# Nanobody substitutions against a YafQ family toxin

The target is a type II toxin-antitoxin system YafQ family toxin from Gammaproteobacteria.

Target sequence: MRRSCSRTSAYDVPAGRTHRFKKDVALARRRGKDLSKLRHILERLIAEEPLSDRHRDHPLIGDDVGRSECRVEPDWLLLYKLEGEDIIFERTGPHADLFR

Starting nanobody, numbered sequentially along the chain: QVQLVESGGGLVQAGDSLRLSCAASGRTFSILILGWFRQAPGKERERVASILARRDSTDYADSVKGRFTISRDNAKRTLYLQMNTLKPEDTAVYYCAAADSLGEDYWGQGTQVTVSS

The predicted pose of the binder on its target:
């Protein structure tokens, strides 16, 4: 049996979101979360438009310096990172899933 | 859903220029990154160029730097690849690709570019 590595490695490597982020979104969908709320926030961050105060967008400190966190819902978080002109969506989910 | 359709491929001579177009339709405002890929016979598909939606930051494979230019026209929902100084080794099927912010990837069906010496 022959395996083609071009299909899996070349296309999914980081287009401004991590592989784990894709899995987190799939899990949120299976848990019945309204992904339109997440999509709204992602689109505003890409467009560099302000988030309302209810989302509590803020940079993290300590071991997570360089990352930012905002709330999609009270226990549904988005972790992301700004690197130069890029934005990287890293994780999304309840606090317990993201911070152990 | 996003649909991508490439056009502009063809047969050209070494040294010629060619411009590929990719028309995007559907939920295109959710796109995070767009790109061009190519696959030559017997080779793995490789990234040629990409452009980020956030600030139009571009990136190129080393083999095409200085010769190819990726750009887009948001009003027309069209991605372009300007290919200058074409070489026989640029011969491939060229694919337009997009990834949305939620993790879905979309591919066009491809357009053939053949560069004869």
């Amino acid at each position: 049996m022959r395996r083609s590595c071009s299909r899996t490695s070349a296309y999914d490597v980081p287009a401004g979101r991590t592989h784990r982020f894709k899995k987190d979104v799939a899990l949120a969908r299976r848990r019945g979360k309204d992904l339109s709320k997440l999509r709204h926030i992602l689109e505003r961050l890409i467009a560099e438009e302000p988030l309302s105060d209810r989302h509590r967008d803020h940079p993290l400190i300590g071991d997570d310096v360089g990352r930012s966190e905002c709330r999609v819902e009270p226990d549904w978080l988005l972790l992301y990172k700004l690197e130069g002109e890029d934005i990287i969506f890293e994780r999304t989910g309840p606090h317990a899933d993201l911070f152990r | 859903q996003v649909q991508l359709v490439e056009s502009g491929g063809g047969l050209v001579q070494a040294g010629d220029s060619l411009r590929l177009s990719c028309a995007a339709s559907g939920r295109t405002f959710s796109i995070l990154i767009l790109g061009w890929f190519r696959q030559a016979p017997g080779k793995e598909r490789e990234r040629v160029a990409s452009i980020l939606a956030r600030r139009d930051s571009t990136d190129y494979a080393d083999s095409v730097k200085g010769r190819f230019t990726i750009s887009r026209d948001n009003a027309k929902r069209t991605l372009y690849l300007q290919m200058n100084t074409l070489k026989p080794e640029d011969t491939a099927v060229y694919y337009c690709a997009a990834a949305d912010s939620l993790g879905e990837d979309y591919w066009g069906q491809g357009t053939q570019v053949t560069v004869s010496s």

All structures and binding outcomes here are computed predictions, not measurements.

## L32->I and S57->T

Binder L32 in CDR1 rests against target G16, R17 and I46, while S57 in CDR2 only grazes target E85 and D86. In the predictions, L32->I with S57->T appears to compromise binding. No reliable pose emerges. Both new side chains branch near the backbone, which may fit poorly, and the starting design remains the incumbent.

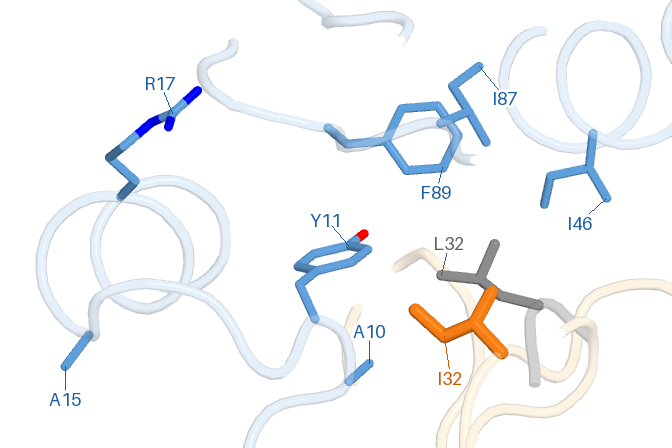
L32->I near target A15, R17 and I46, with the old side chain gray, the new one orange and target residues blue. Only one of the repeated predictions is pictured each time, with dashes for its possible hydrogen bonds; a bond that most other predictions lack is treated as absent in the text.

## R54->K and R55->L

Both CDR2 arginines form salt bridges with target E48, and R54 also hydrogen-bonds to the target's E85 backbone and contacts its I46 and I87. R54->K with R55->L yields a binder predicted to grip less firmly than the incumbent. Its placement is uncertain. Leucine removes a charge and lysine offers fewer hydrogen bonds, probably a poor match for this acidic patch.

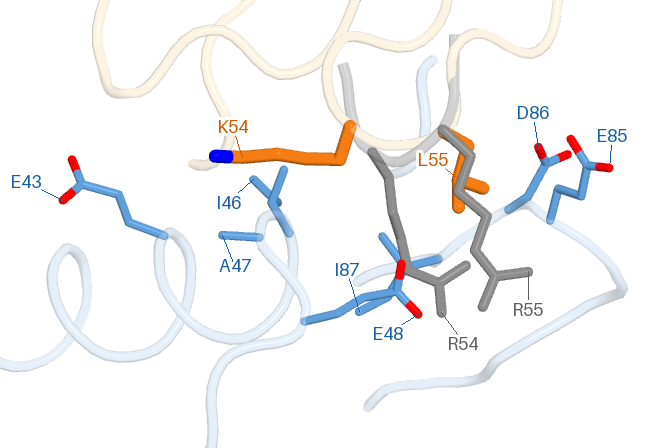
R54->K and R55->L overlaid on the earlier pose, beside target E48 and E85.

## D105->E

Binder D105 in CDR3 forms a salt bridge with target R17. D105->E pushes predicted binding upward, and this design becomes the incumbent. The pose shifts: E105 hydrogen-bonds to target S9 and the A10 backbone, and binder L32 trades target G16 for Y11. With the charge unchanged, the extra reach probably matters.

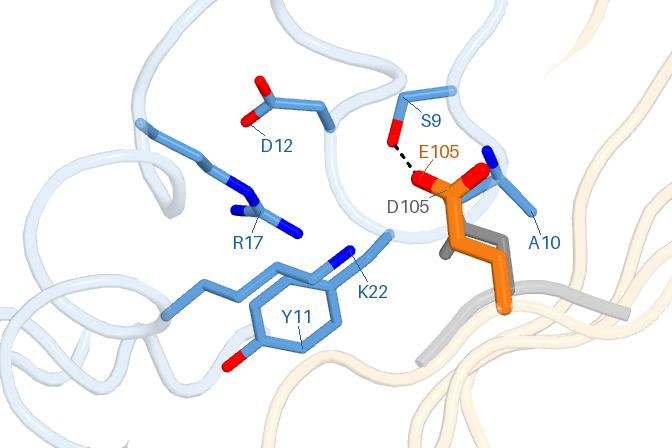
D105->E with target S9, A10 and R17.

## S30->N and A98->I

Binder S30 in CDR1 now hydrogen-bonds to target R39, and A98 in CDR3 brushes target A10. The S30->N and A98->I substitutions reduce predicted affinity. N30 lies against target R39 and E43, bonding to the E43 backbone, while I98 finds no lasting partner. Losing the R39 hydrogen bond may contribute, but the substitutions cannot be separated.

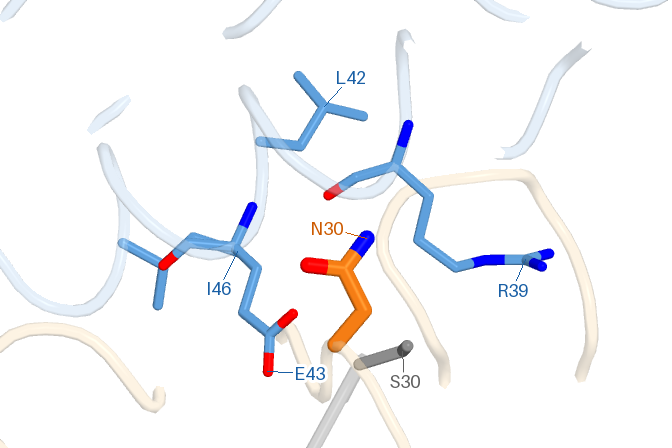
S30->N with target R39 and E43.

## G103->L

Binder G103 in CDR3 makes only fleeting contact with target Y11 and K22. As modelled, G103->L appears to weaken binding. Yet the leucine nestles against target Y11, T18, F21 and K22, and binder S57 gains a hydrogen bond to target D86. These contacts do not explain the loss; perhaps the loop needs glycine's backbone freedom.

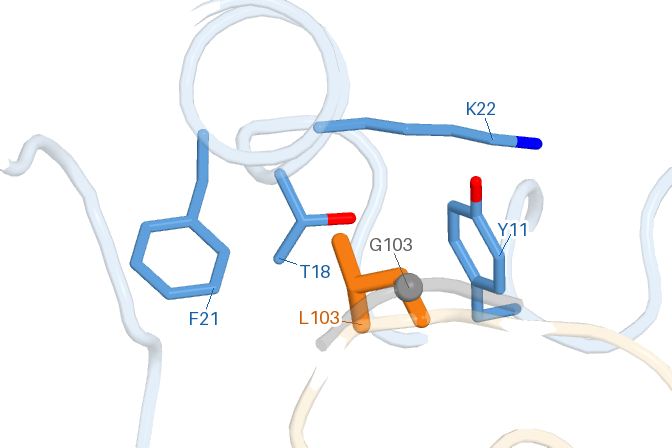
G103->L with target Y11, T18, F21 and K22.

## R54->G

Binder R54 engages target E48, I87 and the E85 backbone. R54->G yields a binder expected to hold far less firmly than the incumbent. No dependable pose remains. This lone substitution suggests that the arginine is an anchor, supplying charge, hydrogen bonding and packing together.

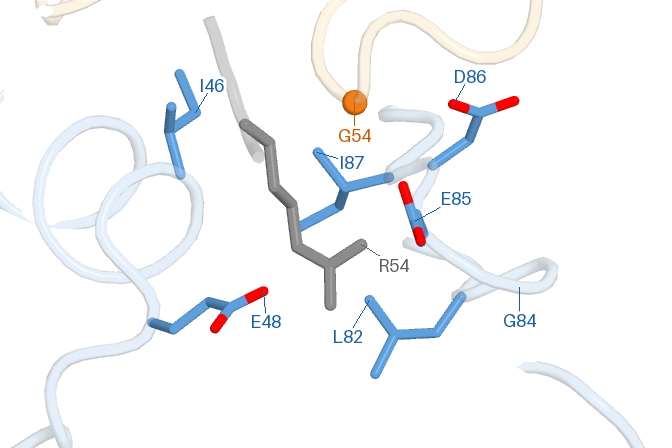
R54->G with target E48, E85 and I87.

## F29->M and A97->L

Binder F29 in CDR1 skims target E43, and A97 in CDR3 skims target A10. Together, F29->M and A97->L push computed binding downward. M29 stays peripheral, while L97 reaches target V13. Binder R27 gains a salt bridge to target E43, but binder L32 and A99 leave target Y11, and R55 stops packing against target E48. Those losses may outweigh the gains.

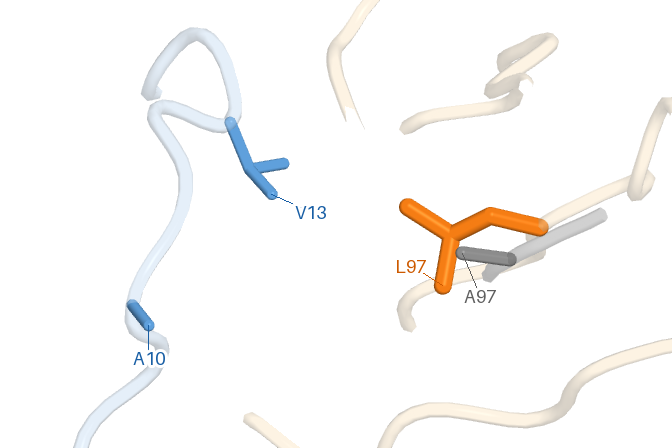
A97->L with target A10 and V13.

## R54->S and S101->F

Binder R54 pairs with target E48, and S101 in CDR3 sits against target L42. The R54->S and S101->F substitutions sharply reduce predicted affinity. The binder cannot be placed reliably. Serine, like glycine, lacks arginine's reach and charge, which could explain the drop whatever the phenylalanine does.

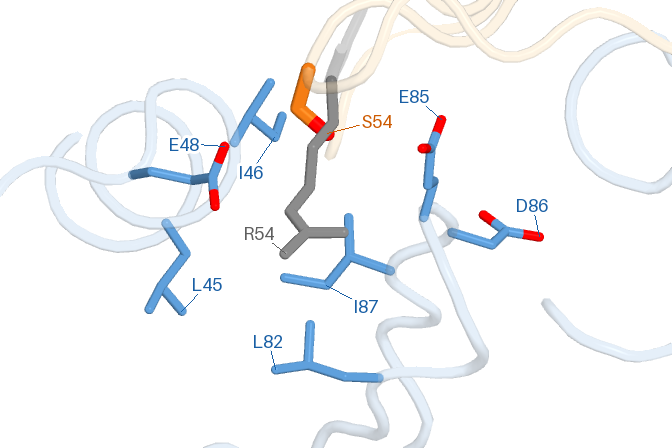
R54->S overlaid on the earlier pose, near target E48, E85 and I87.

## R55->Y and E105->T

Binder R55 forms a salt bridge with target E48 and touches E85, while binder E105 bonds to target S9 and A10. By prediction, R55->Y with E105->T appears to compromise binding severely. No clear pose results. Each substitution removes a charged side chain with polar partners, so either or both may be responsible.

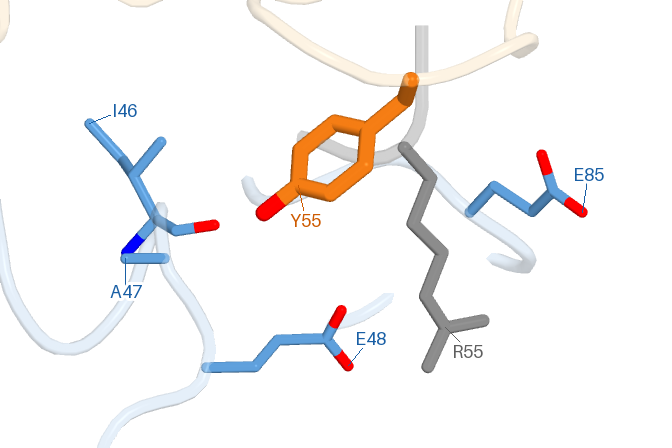
R55->Y overlaid on the earlier pose, near target E48 and E85.

## A98->F and L102->F

In CDR3, A98 hardly reaches target A10, while L102 lies against target V25, L38, R39 and L42. A98->F with L102->F yields a binder predicted to grip more firmly, and both join E105 in the incumbent.

F102 keeps the leucine's partners and adds target L35, while F98 remains marginal to the interface. Binder R27 also no longer sits near the like charge of target R39. Fuller packing against the target's helices is a plausible reason, though neither substitution is tested alone.

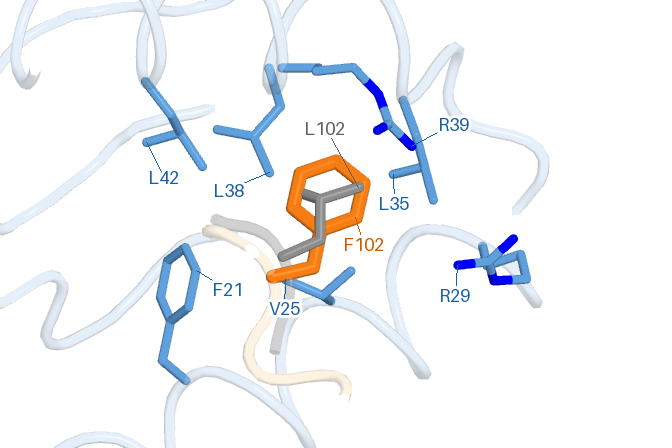
L102->F with target V25, L35, L38, R39 and L42.

## F29->I and S101->T

Binder F29 grazes target R39, and binder S101 rests on target L42. F29->I with S101->T pushes modelled binding steeply downward. There is no trustworthy pose to explain why. Losing the aromatic ring might reshape CDR1, but this design cannot assign the loss to either substitution.

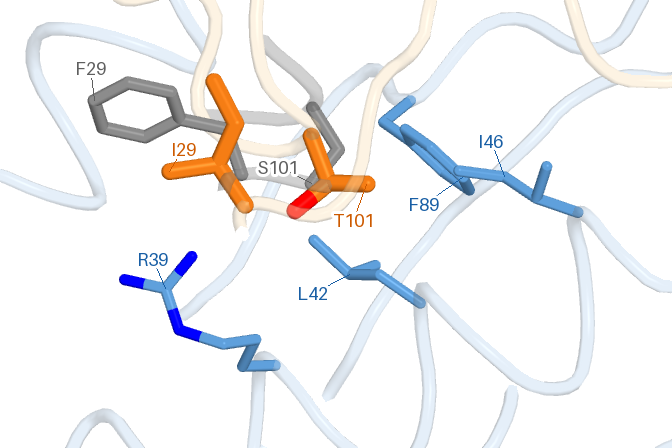
S101->T and F29->I with target R39, L42, I46 and F89.

## A53->R and S57->P

In CDR2, A53 lightly touches target I46, and S57 leans on target E85. The A53->R and S57->P substitutions greatly reduce expected affinity. The pose is unresolved. A bulky arginine or a backbone-restricting proline could distort the loop that presents binder R54 and R55.

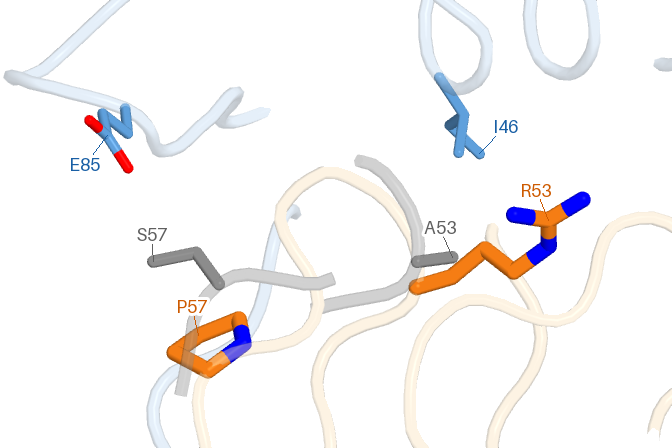
A53->R and S57->P with target I46 and E85.

## F98->H

Binder F98 has only a glancing contact with target A10. In the computation, F98->H appears to compromise binding heavily. No convincing pose is found, and so faint a contact does not explain the loss. The more polar ring may support the shape of CDR3 less well.

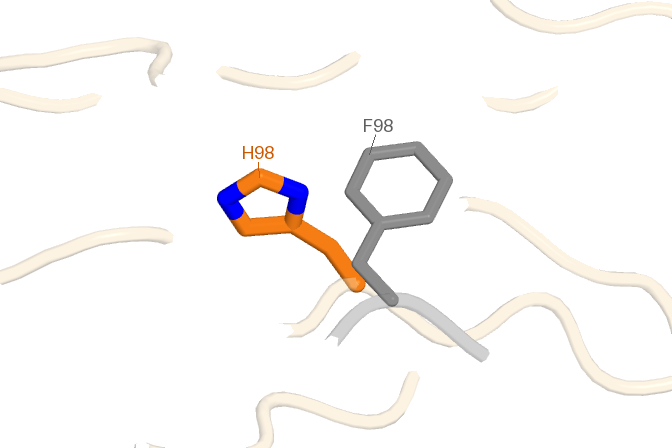
F98->H, with no target residue close enough to draw.

## F102->I and E105->N

Binder F102 covers target V25, L35, L38, R39 and L42, and binder E105 hydrogen-bonds to target S9 and A10. F102->I with E105->N yields a binder predicted to grip far less firmly than the incumbent. I102 retains only target V25, and N105 has no stable partner. Both smaller side chains seem to fall short, loosening separate parts of the interface.

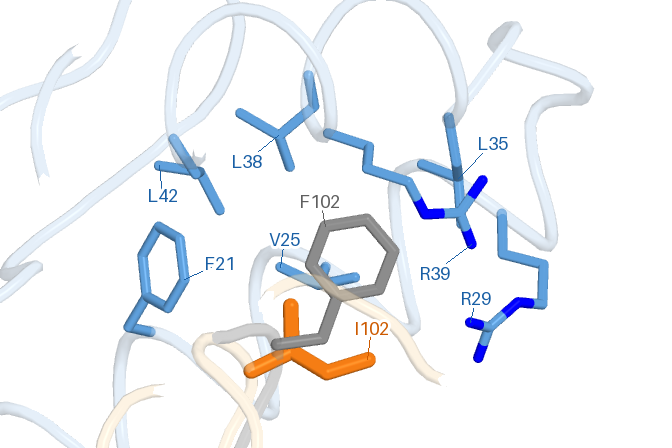
F102->I with target V25, L35, L38 and L42.

## D100->L

Binder D100 in CDR3 has no persistent contact with the target. D100->L drives predicted binding far downward. The resulting pose is unreliable, and contacts offer no explanation. The aspartate may help set the loop's conformation, or face solvent where leucine is unfavorable.

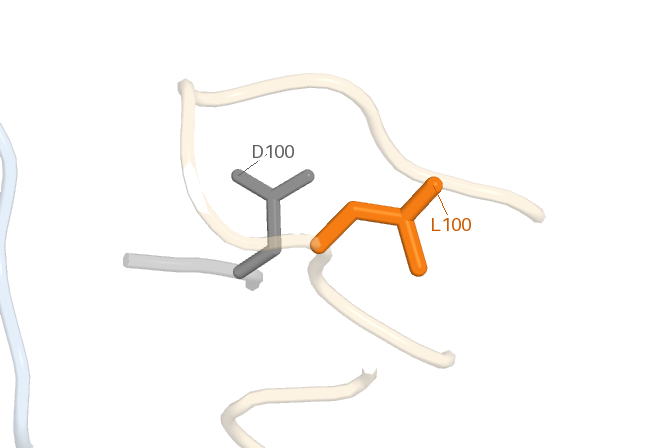
D100->L, with no target residue within drawing range.

## L34->M and S101->T

Binder L34 in CDR1 makes no lasting target contact, and binder S101 touches target L42. The L34->M and S101->T substitutions enhance predicted affinity, and both are kept. T101 contacts target F89 as well as L42, binder S30 settles against target R39, and M34 stays off the interface.

Threonine's extra methyl may suit this hydrophobic patch, while methionine may adjust internal packing. Since S101->T also appears in the much poorer design with F29->I, the accompanying substitution evidently matters, and threonine cannot take sole credit.

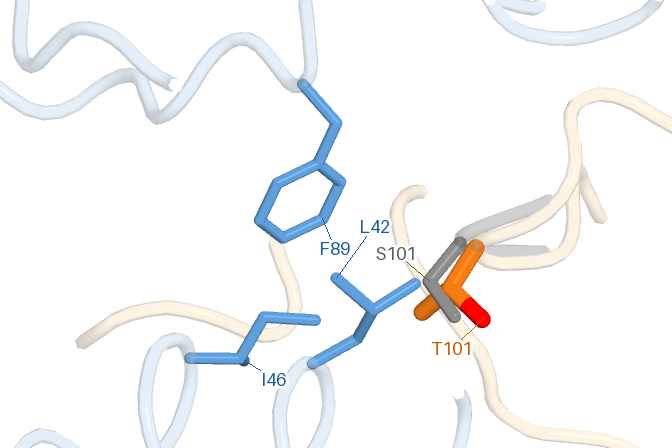
S101->T with target L42, I46 and F89.

## L34->M, A98->F, S101->T, L102->F and D105->E together

The best design carries these substitutions. It is predicted to bind far better than the start, with a confidently modelled interface.

Final sequence: QVQLVESGGGLVQAGDSLRLSCAASGRTFSILIMGWFRQAPGKERERVASILARRDSTDYADSVKGRFTISRDNAKRTLYLQMNTLKPEDTAVYYCAFADTFGEEYWGQGTQVTVSS

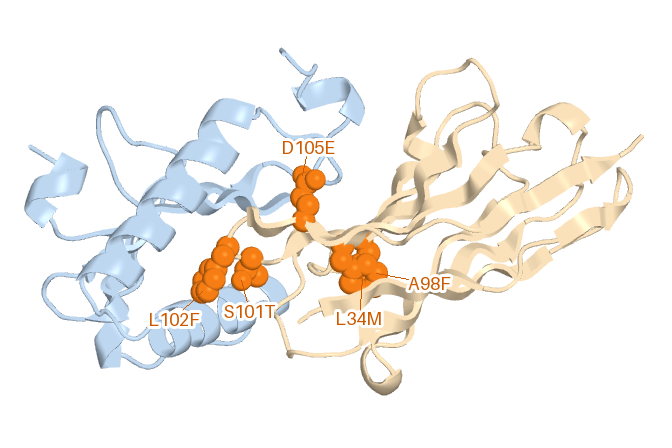
The final complex, with the target pale blue, the binder pale orange and side chains that differ from the start as orange spheres.

## What the predictions favor

The predictions favor arginines at binder positions 54 and 55, facing target E48 and E85, with the clearest evidence for R54. At binder 105 they favor glutamate, long enough to hydrogen-bond to target S9 and the A10 backbone.

The target's hydrophobic surface appears to suit a large aromatic at binder 102, against target V25, L35, L38 and L42, and a small threonine at 101, against target L42 and F89. Both preferences rest on paired substitutions. Binder L32, I33 and A99 gather around target Y11, while binder S30 bonds to target E43 and binder E104 pairs with target K22.

The predictions disfavor shortening R54, placing leucine at binder 100 or 103, and exchanging F98 for histidine. Added contacts do not guarantee better computed binding, and loop residues that scarcely meet the target can still be costly to replace.